Target, a Sphingomonas BLUF protein (sensors of blue light using FAD), possibly just one domain of it: MLRRIIYISKSRMGPDPSGIAAIVSSSISRNAKTDVTGMLWADGHHFAQVLEGDPSAVEQTMGRIRTDLRHADIEVLFDRQVSSRQFGQWSMRRAADDEESARGSAFIIGFALNIPTAPAQRLYQIVLASDEQGK

Starting antibody Fv: VH: EVQLVESGGDLVKPGGSLKLSCAASRFDVEDFIMSWVRQTPDKRLEWVATIRADSSVGYYPDSVKGRFTISRDNAKNTLYLQMSSLRSEDTAMYYCARLNIVYLAYWGQGTSVTVSS VL: DVVMTQTPLSLPVSLGDQASISCRSSQSLLYSNGINLLHWYLQKPGQSPKVLMYKASNRASGVSDRFSGSGSGTDFTLKISRVEAEDLGVYFCSQTDGYTMTFGAGTKLELK

Computed backbone of the complex, before any changes:
Amino acid sequence: MLRRIIYISKSRMGPDPSGIAAIVSSSISRNAKTDVTGMLWADGHHFAQVLEGDPSAVEQTMGRIRTDLRHADIEVLFDRQVSSRQFGQWSMRRAADDEESARGSAFIIGFALNIPTAPAQRLYQIVLASDEQGK
Amino acid sequence: EVQLVESGGDLVKPGGSLKLSCAASRFDVEDFIMSWVRQTPDKRLEWVATIRADSSVGYYPDSVKGRFTISRDNAKNTLYLQMSSLRSEDTAMYYCARLNIVYLAYWGQGTSVTVSS
Amino acid sequence: DVVMTQTPLSLPVSLGDQASISCRSSQSLLYSNGINLLHWYLQKPGQSPKVLMYKASNRASGVSDRFSGSGSGTDFTLKISRVEAEDLGVYFCSQTDGYTMTFGAGTKLELK
Repeated sequence: MLRRIIYISKSRMGPDPSGIAAIVSSSISRNAKTDVTGMLWADGHHFAQVLEGDPSAVEQTMGRIRTDLRHADIEVLFDRQVSSRQFGQWSMRRAADDEESARGSAFIIGFALNIPTAPAQRLYQIVLASDEQGK
Repeated sequence: EVQLVESGGDLVKPGGSLKLSCAASRFDVEDFIMSWVRQTPDKRLEWVATIRADSSVGYYPDSVKGRFTISRDNAKNTLYLQMSSLRSEDTAMYYCARLNIVYLAYWGQGTSVTVSS
Repeated sequence: DVVMTQTPLSLPVSLGDQASISCRSSQSLLYSNGINLLHWYLQKPGQSPKVLMYKASNRASGVSDRFSGSGSGTDFTLKISRVEAEDLGVYFCSQTDGYTMTFGAGTKLELK
């Protein structure tokens, strides 16, 4: 019924935070129309993202993500059907120092630490280092 | 507002057992990394246990490993610390805390454990 | 285990003074992405500890801009530009990797 994808990527953006804000804004608009939800972590060098929704809508979103020149080296760590959303509150949210981001980050950390692979270790490090001025 | 309320601290004899509770409000304990931290009489802080979100796996320093067990009851929204084989050096104020990823964002008021003959 | 060493252990001040607290770790707290996993907590008299700074230089919500954190790797500093009565208490530095954590012995900020 629902599909969840978790992936990491290498950013091709410079350190300028305005580019990330644009990514989030356009993701909110597109995802709201297709009932896709998720969260984005950015540490300045990498992205990590989770997407949830109808399988065909998630596939369409991933198609746009795979061709986005603002990042490279996409590694998918999770791509499965799930029974419920963990990130259903947002069409897209950049993780910040707030309650809802802390909940989402704790879920991803729990996922990453159960998988003894190099990509999962990188996901863990991206989430640990993710910092958004939201205070 | 997030609240954490510890209970169950008591005076116990060496070798005894005790179970501490931490009732959580305004968030679900299953969604977060939760820890126990103690403050010994010399006012030092020592980490004693962590439990991951969506997991029953606990992590412990060597000083308490094998003697202490962290757990939670999601239906009661309560975190636990089961302590056994207690020693005088386990005397402390025990705090329940919730991590915001890597730091202890919320702390309870603490519950006092004294281990003495 | 990572050992955290704070100096001084006691810091007498007058209100309005600048204050500086040092924290040194036995191992680097710098991750390859440039982030230092070093945190500061303040325990005011009769209260539980409360987060003050995280990842070396980020102020927790509601913390005055009189507080600043600096340093990298093994050497870190917390500064208070003008001490107020509400700042009195014990300051702890801490490291964590998300599972384990260790704390410095604390620095008591107190009136002369």

The site spans two helical stretches, Glu99 to Asn114 and Gln121 to Ala129, with acidic loop residues such as Asp97 and Asp131 alongside. Antibody residues carry the label HC (heavy chain) or LC (light chain), unlabelled residues are the target's, and numbering is sequential along each chain. Every structure here is computed, as is every gain, loss or neutral result, and none has been measured.

At the start, CDR-H3 covers both stretches: HC Arg98 forms a salt bridge with Glu99, HC Asn100 and HC Tyr103 hydrogen bond to Asp97, and HC Ile101 and HC Val102 rest on Leu128. CDR-H1 and CDR-H2 follow the first stretch, while CDR-L1 lies along the second. Each round modifies the parent sequence, meaning the best design so far, and is compared with it.

Round one is HC S55R, at a CDR-H2 serine with no stable target contact. The replacement is predicted to be damaging and is dropped. The variant yields no reliable pose, so there are no new contacts to interpret and the cause stays open.

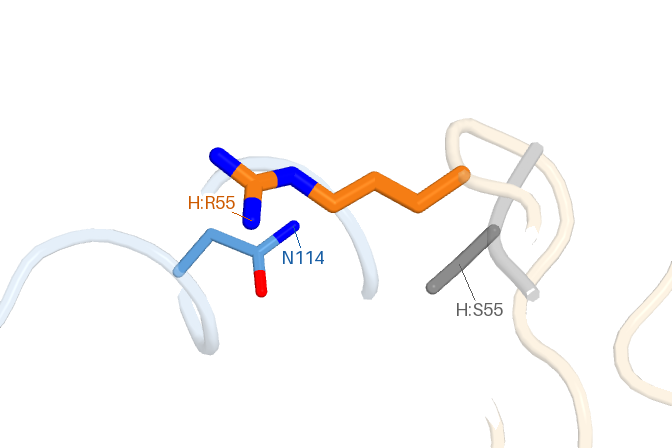
HC S55R with target Asn114, showing the old side chain in gray, the new one in orange and target residues in blue. Here and below, any dashes link polar atoms that lie close in one sampled model; the description keeps to bonds found in a majority of the models.

Round two, HC A105K, changes a CDR-H3 alanine that also makes no consistent contact. Predicted affinity rises, and this becomes the parent sequence. The lysine only grazes Glu99, and several contacts disappear, including the salt bridge from HC Asp31 to Arg103. A positive charge near an acidic patch may help even without a firm ion pair.

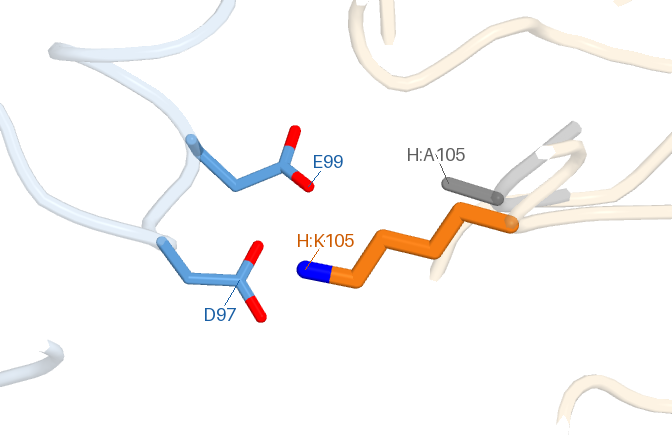
HC A105K with target Asp97 and Glu99.

Next is HC Y103H, where the CDR-H3 tyrosine now just brushes Asp97. The swap is predicted to be tolerated, with no gain, so tyrosine stays. Histidine makes similarly light contact with Asp97, which suggests that either polar ring can serve here.

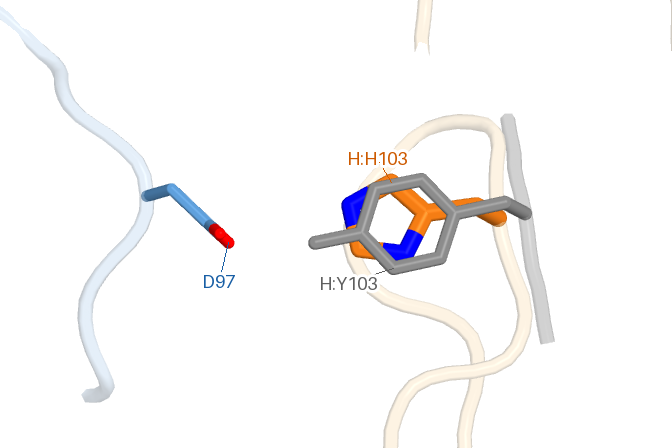
HC Y103H with target Asp97.

In round four, LC K55R replaces a CDR-L2 lysine that hydrogen bonds to the Leu128 backbone. The variant scores below the parent sequence. Arginine keeps that bond and adds one to the Ser130 backbone, while LC Asn33 gains a bond to Asp43, so the contacts do not explain the decline. Possibly the compact amino group of lysine fits this helix end better than a broad guanidinium.

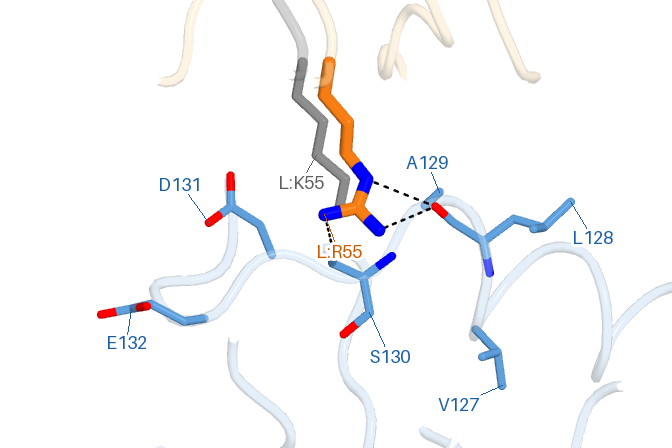
LC K55R with target residues Val127 through Glu132.

HC R52T follows in CDR-H2, where the arginine lies against Leu113 and hydrogen bonds to Asn114 and the Gly110 backbone. The modelled interface holds level, and the parent sequence stands. Threonine simply sits against Gly110, joined there by HC Asp54. Either the arginine's bonds are worth little, or new contacts compensate for them.

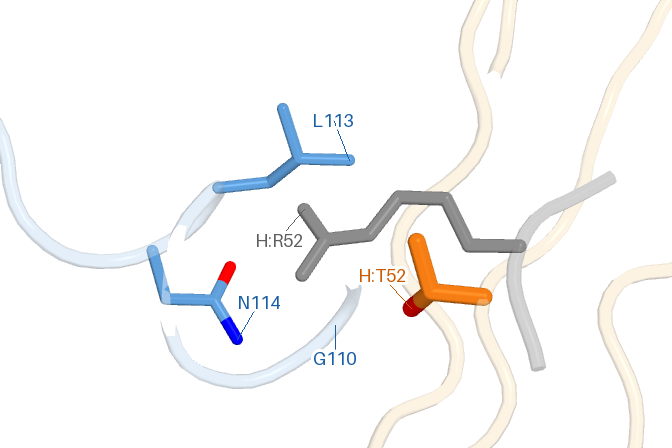
HC R52T with target Gly110, Leu113 and Asn114.

Round six puts LC S32Y into CDR-L1, at a serine with no persistent contact. Predicted affinity is essentially unchanged, and the replacement is not kept. The tyrosine hydrogen bonds to Asp43 and lies against Asp43, His46 and Gln125. Covering these polar groups may cost about as much in lost hydration as the contacts return.

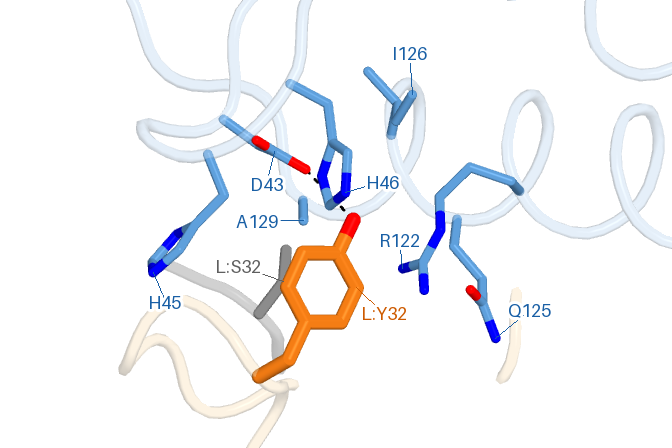
LC S32Y with nearby target residues, including Asp43, His46 and Gln125.

Round seven combines HC K105H + LC I35H. The lysine skims Glu99, and the CDR-L1 isoleucine lightly meets Ala129 and Glu132. Together they are predicted to diminish binding, so both are dropped. HC His105 has no stable contact, while LC His35 hydrogen bonds to the backbones of Asp43 and Ala129 and rests against Ala129 and Asp131. Losing the positive charge at HC 105 would fit round two, but neither replacement is tested alone.

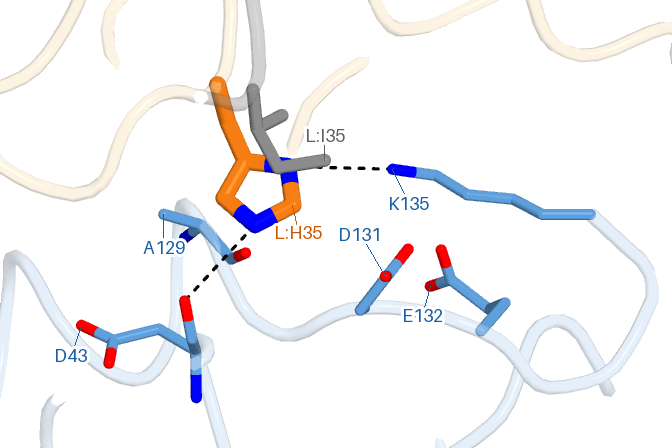
LC I35H with nearby target residues, including Asp43, Ala129 and Asp131.

Another pair, HC F32L + LC S32I, changes a CDR-H1 phenylalanine that covers Ala102 and Arg103, along with the uncommitted CDR-L1 serine. The modelled interface deteriorates. The leucine keeps Ala102 but loses Arg103, and the isoleucine settles against Gln125, Ile126 and Ala129. A flat aromatic ring suits the side of an arginine, so its loss is a plausible cause. However, tolerance of tyrosine at LC 32 does not clear a branched isoleucine of blame.

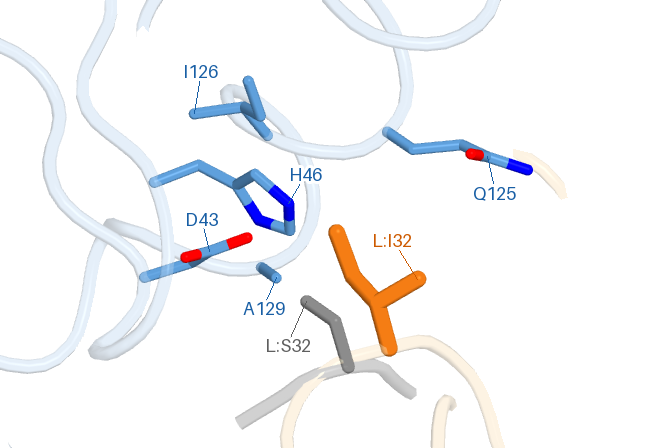
LC S32I with nearby target residues, including Gln125, Ile126 and Ala129.

In round nine, HC V102F enlarges the CDR-H3 valine that rests on Leu128. This scores below the parent sequence, and valine stays. Phenylalanine still contacts Leu128 but finds no further partner. The ring may be too bulky for a spot that valine already fills.

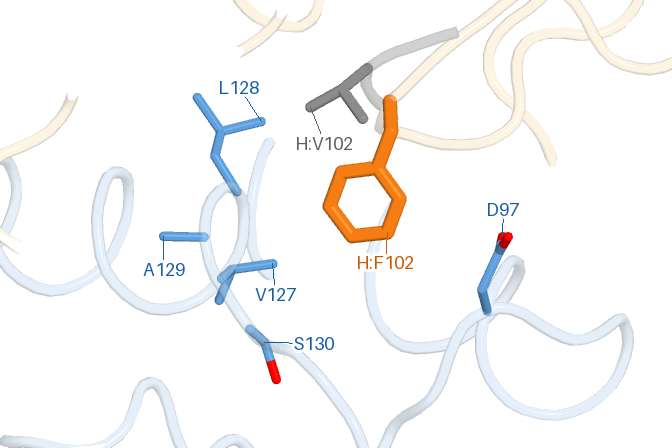
HC V102F with target Asp97 and Val127 through Ser130.

Round ten is HC N100Q + LC M101R. The CDR-H3 asparagine hydrogen bonds to Asp97, and the CDR-L3 methionine has no lasting target contact. Predicted affinity rises sharply, and both enter the parent sequence. Glutamine keeps the Asp97 bond, the arginine makes no stable contact either, and the backbone of LC Asp97 loses its bond to Tyr124.

These contacts do not account for so large a gain. The longer amide may reach the target's Asp97 more comfortably, or the arginine may influence loop shape or overall charge. Since the two arrive together, neither can take the credit alone.

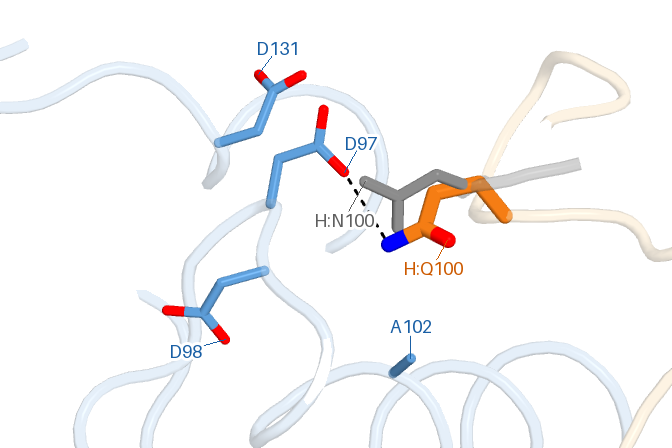
HC N100Q with target Asp97, Asp98, Ala102 and Asp131.

Round eleven tries HC R52N + LC N33R. In this parent sequence the arginine leans on Asn114, while the CDR-L1 asparagine has no regular partner. The pair is predicted to be tolerated but no better, and is not adopted. HC Asn52 only brushes Gly110 and Asn114, and LC Arg33 grazes His45. This agrees with HC 52 being permissive, though opposing effects could be cancelling.

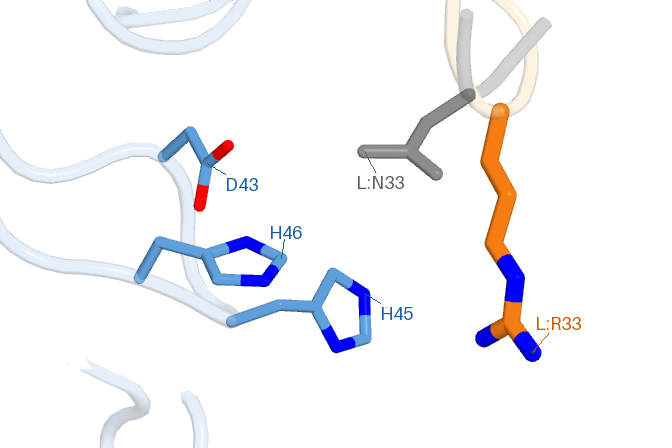
LC N33R with target Asp43, His45 and His46.

LC Y31F removes the hydroxyl from a CDR-L1 tyrosine lying against Tyr124 and Gln125. The replacement is predicted to be damaging. Phenylalanine keeps both contacts and adds Leu128, so lost packing is not the explanation. The hydroxyl may suit this partly polar surface, although no specific hydrogen bond shows it.

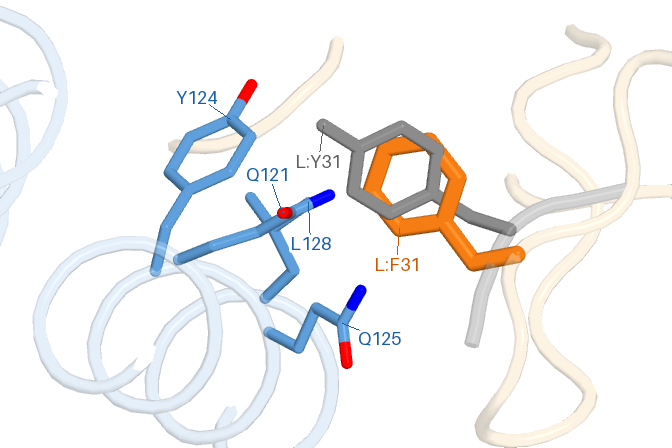
LC Y31F with target Gln121, Tyr124, Gln125 and Leu128.

Round thirteen, HC R52K, returns to the arginine beside Asn114. Predicted affinity barely moves, so arginine remains. Lysine hydrogen bonds to Asn114 and the Gly110 backbone and lies along Gly110 and Leu113, while HC Ile101 loses contact with Ile109 and Leu128. That could be an even trade, but with threonine and asparagine also accepted, this position more likely contributes little.

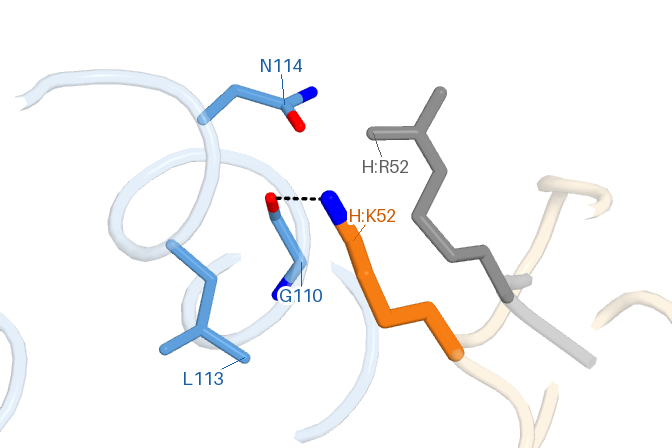
HC R52K with target Gly110, Leu113 and Asn114.

Round fourteen is LC Y54P, at a framework tyrosine in light contact with Asp97 and Asp131. The modelled interface deteriorates, and tyrosine is retained. Proline has no stable contact with the target. It also lacks a backbone NH and restricts the chain, so it may disturb the adjoining CDR-L2, including LC Lys55.

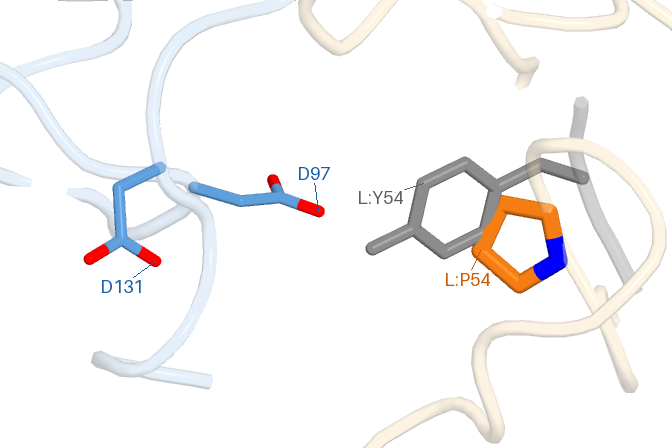
LC Y54P with target Asp97 and Asp131.

The best design overall comes from round ten and carries HC N100Q + HC A105K + LC M101R. It scores far above the starting antibody, and its interface is predicted with confidence.

Final sequence: VH: EVQLVESGGDLVKPGGSLKLSCAASRFDVEDFIMSWVRQTPDKRLEWVATIRADSSVGYYPDSVKGRFTISRDNAKNTLYLQMSSLRSEDTAMYYCARLQIVYLKYWGQGTSVTVSS VL: DVVMTQTPLSLPVSLGDQASISCRSSQSLLYSNGINLLHWYLQKPGQSPKVLMYKASNRASGVSDRFSGSGSGTDFTLKISRVEAEDLGVYFCSQTDGYTRTFGAGTKLELK

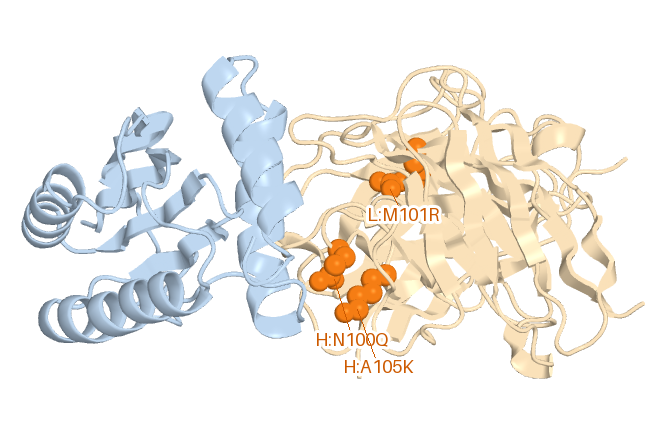
The final complex, with the target in pale blue, the antibody in pale orange and side chains that differ from the start as orange spheres.

For this target, the predictions favor a nonpolar center flanked by hydrogen bond donors and positive charge. Leu128 is the hub, covered by the aliphatic side chains of HC Ile101, HC Val102, LC Ile35 and LC Leu37. Aromatics line the helices, with HC Phe32 on Ala102 and Arg103, LC Tyr31 on Tyr124 and Gln125, and LC Tyr99 on Leu113 and Asn114.

On the acidic side, HC Gln100 and HC Tyr103 bond to Asp97, HC Arg98 and HC Tyr106 engage Glu99, and LC Lys55 reaches both Asp131 and the Leu128 backbone. The models also prefer lysine at HC 105, and HC Gln100 together with LC Arg101. Several of these interface residues are never varied, so their role rests on the modelled structure alone.

The predictions argue against a bulky ring at HC 102, phenylalanine at LC 31, proline at LC 54, and arginine at position 55 of either chain. HC 52 accepts varied side chains, and extra CDR-L1 contacts toward Asp43, His45 and His46 bring no computed gain in these variants.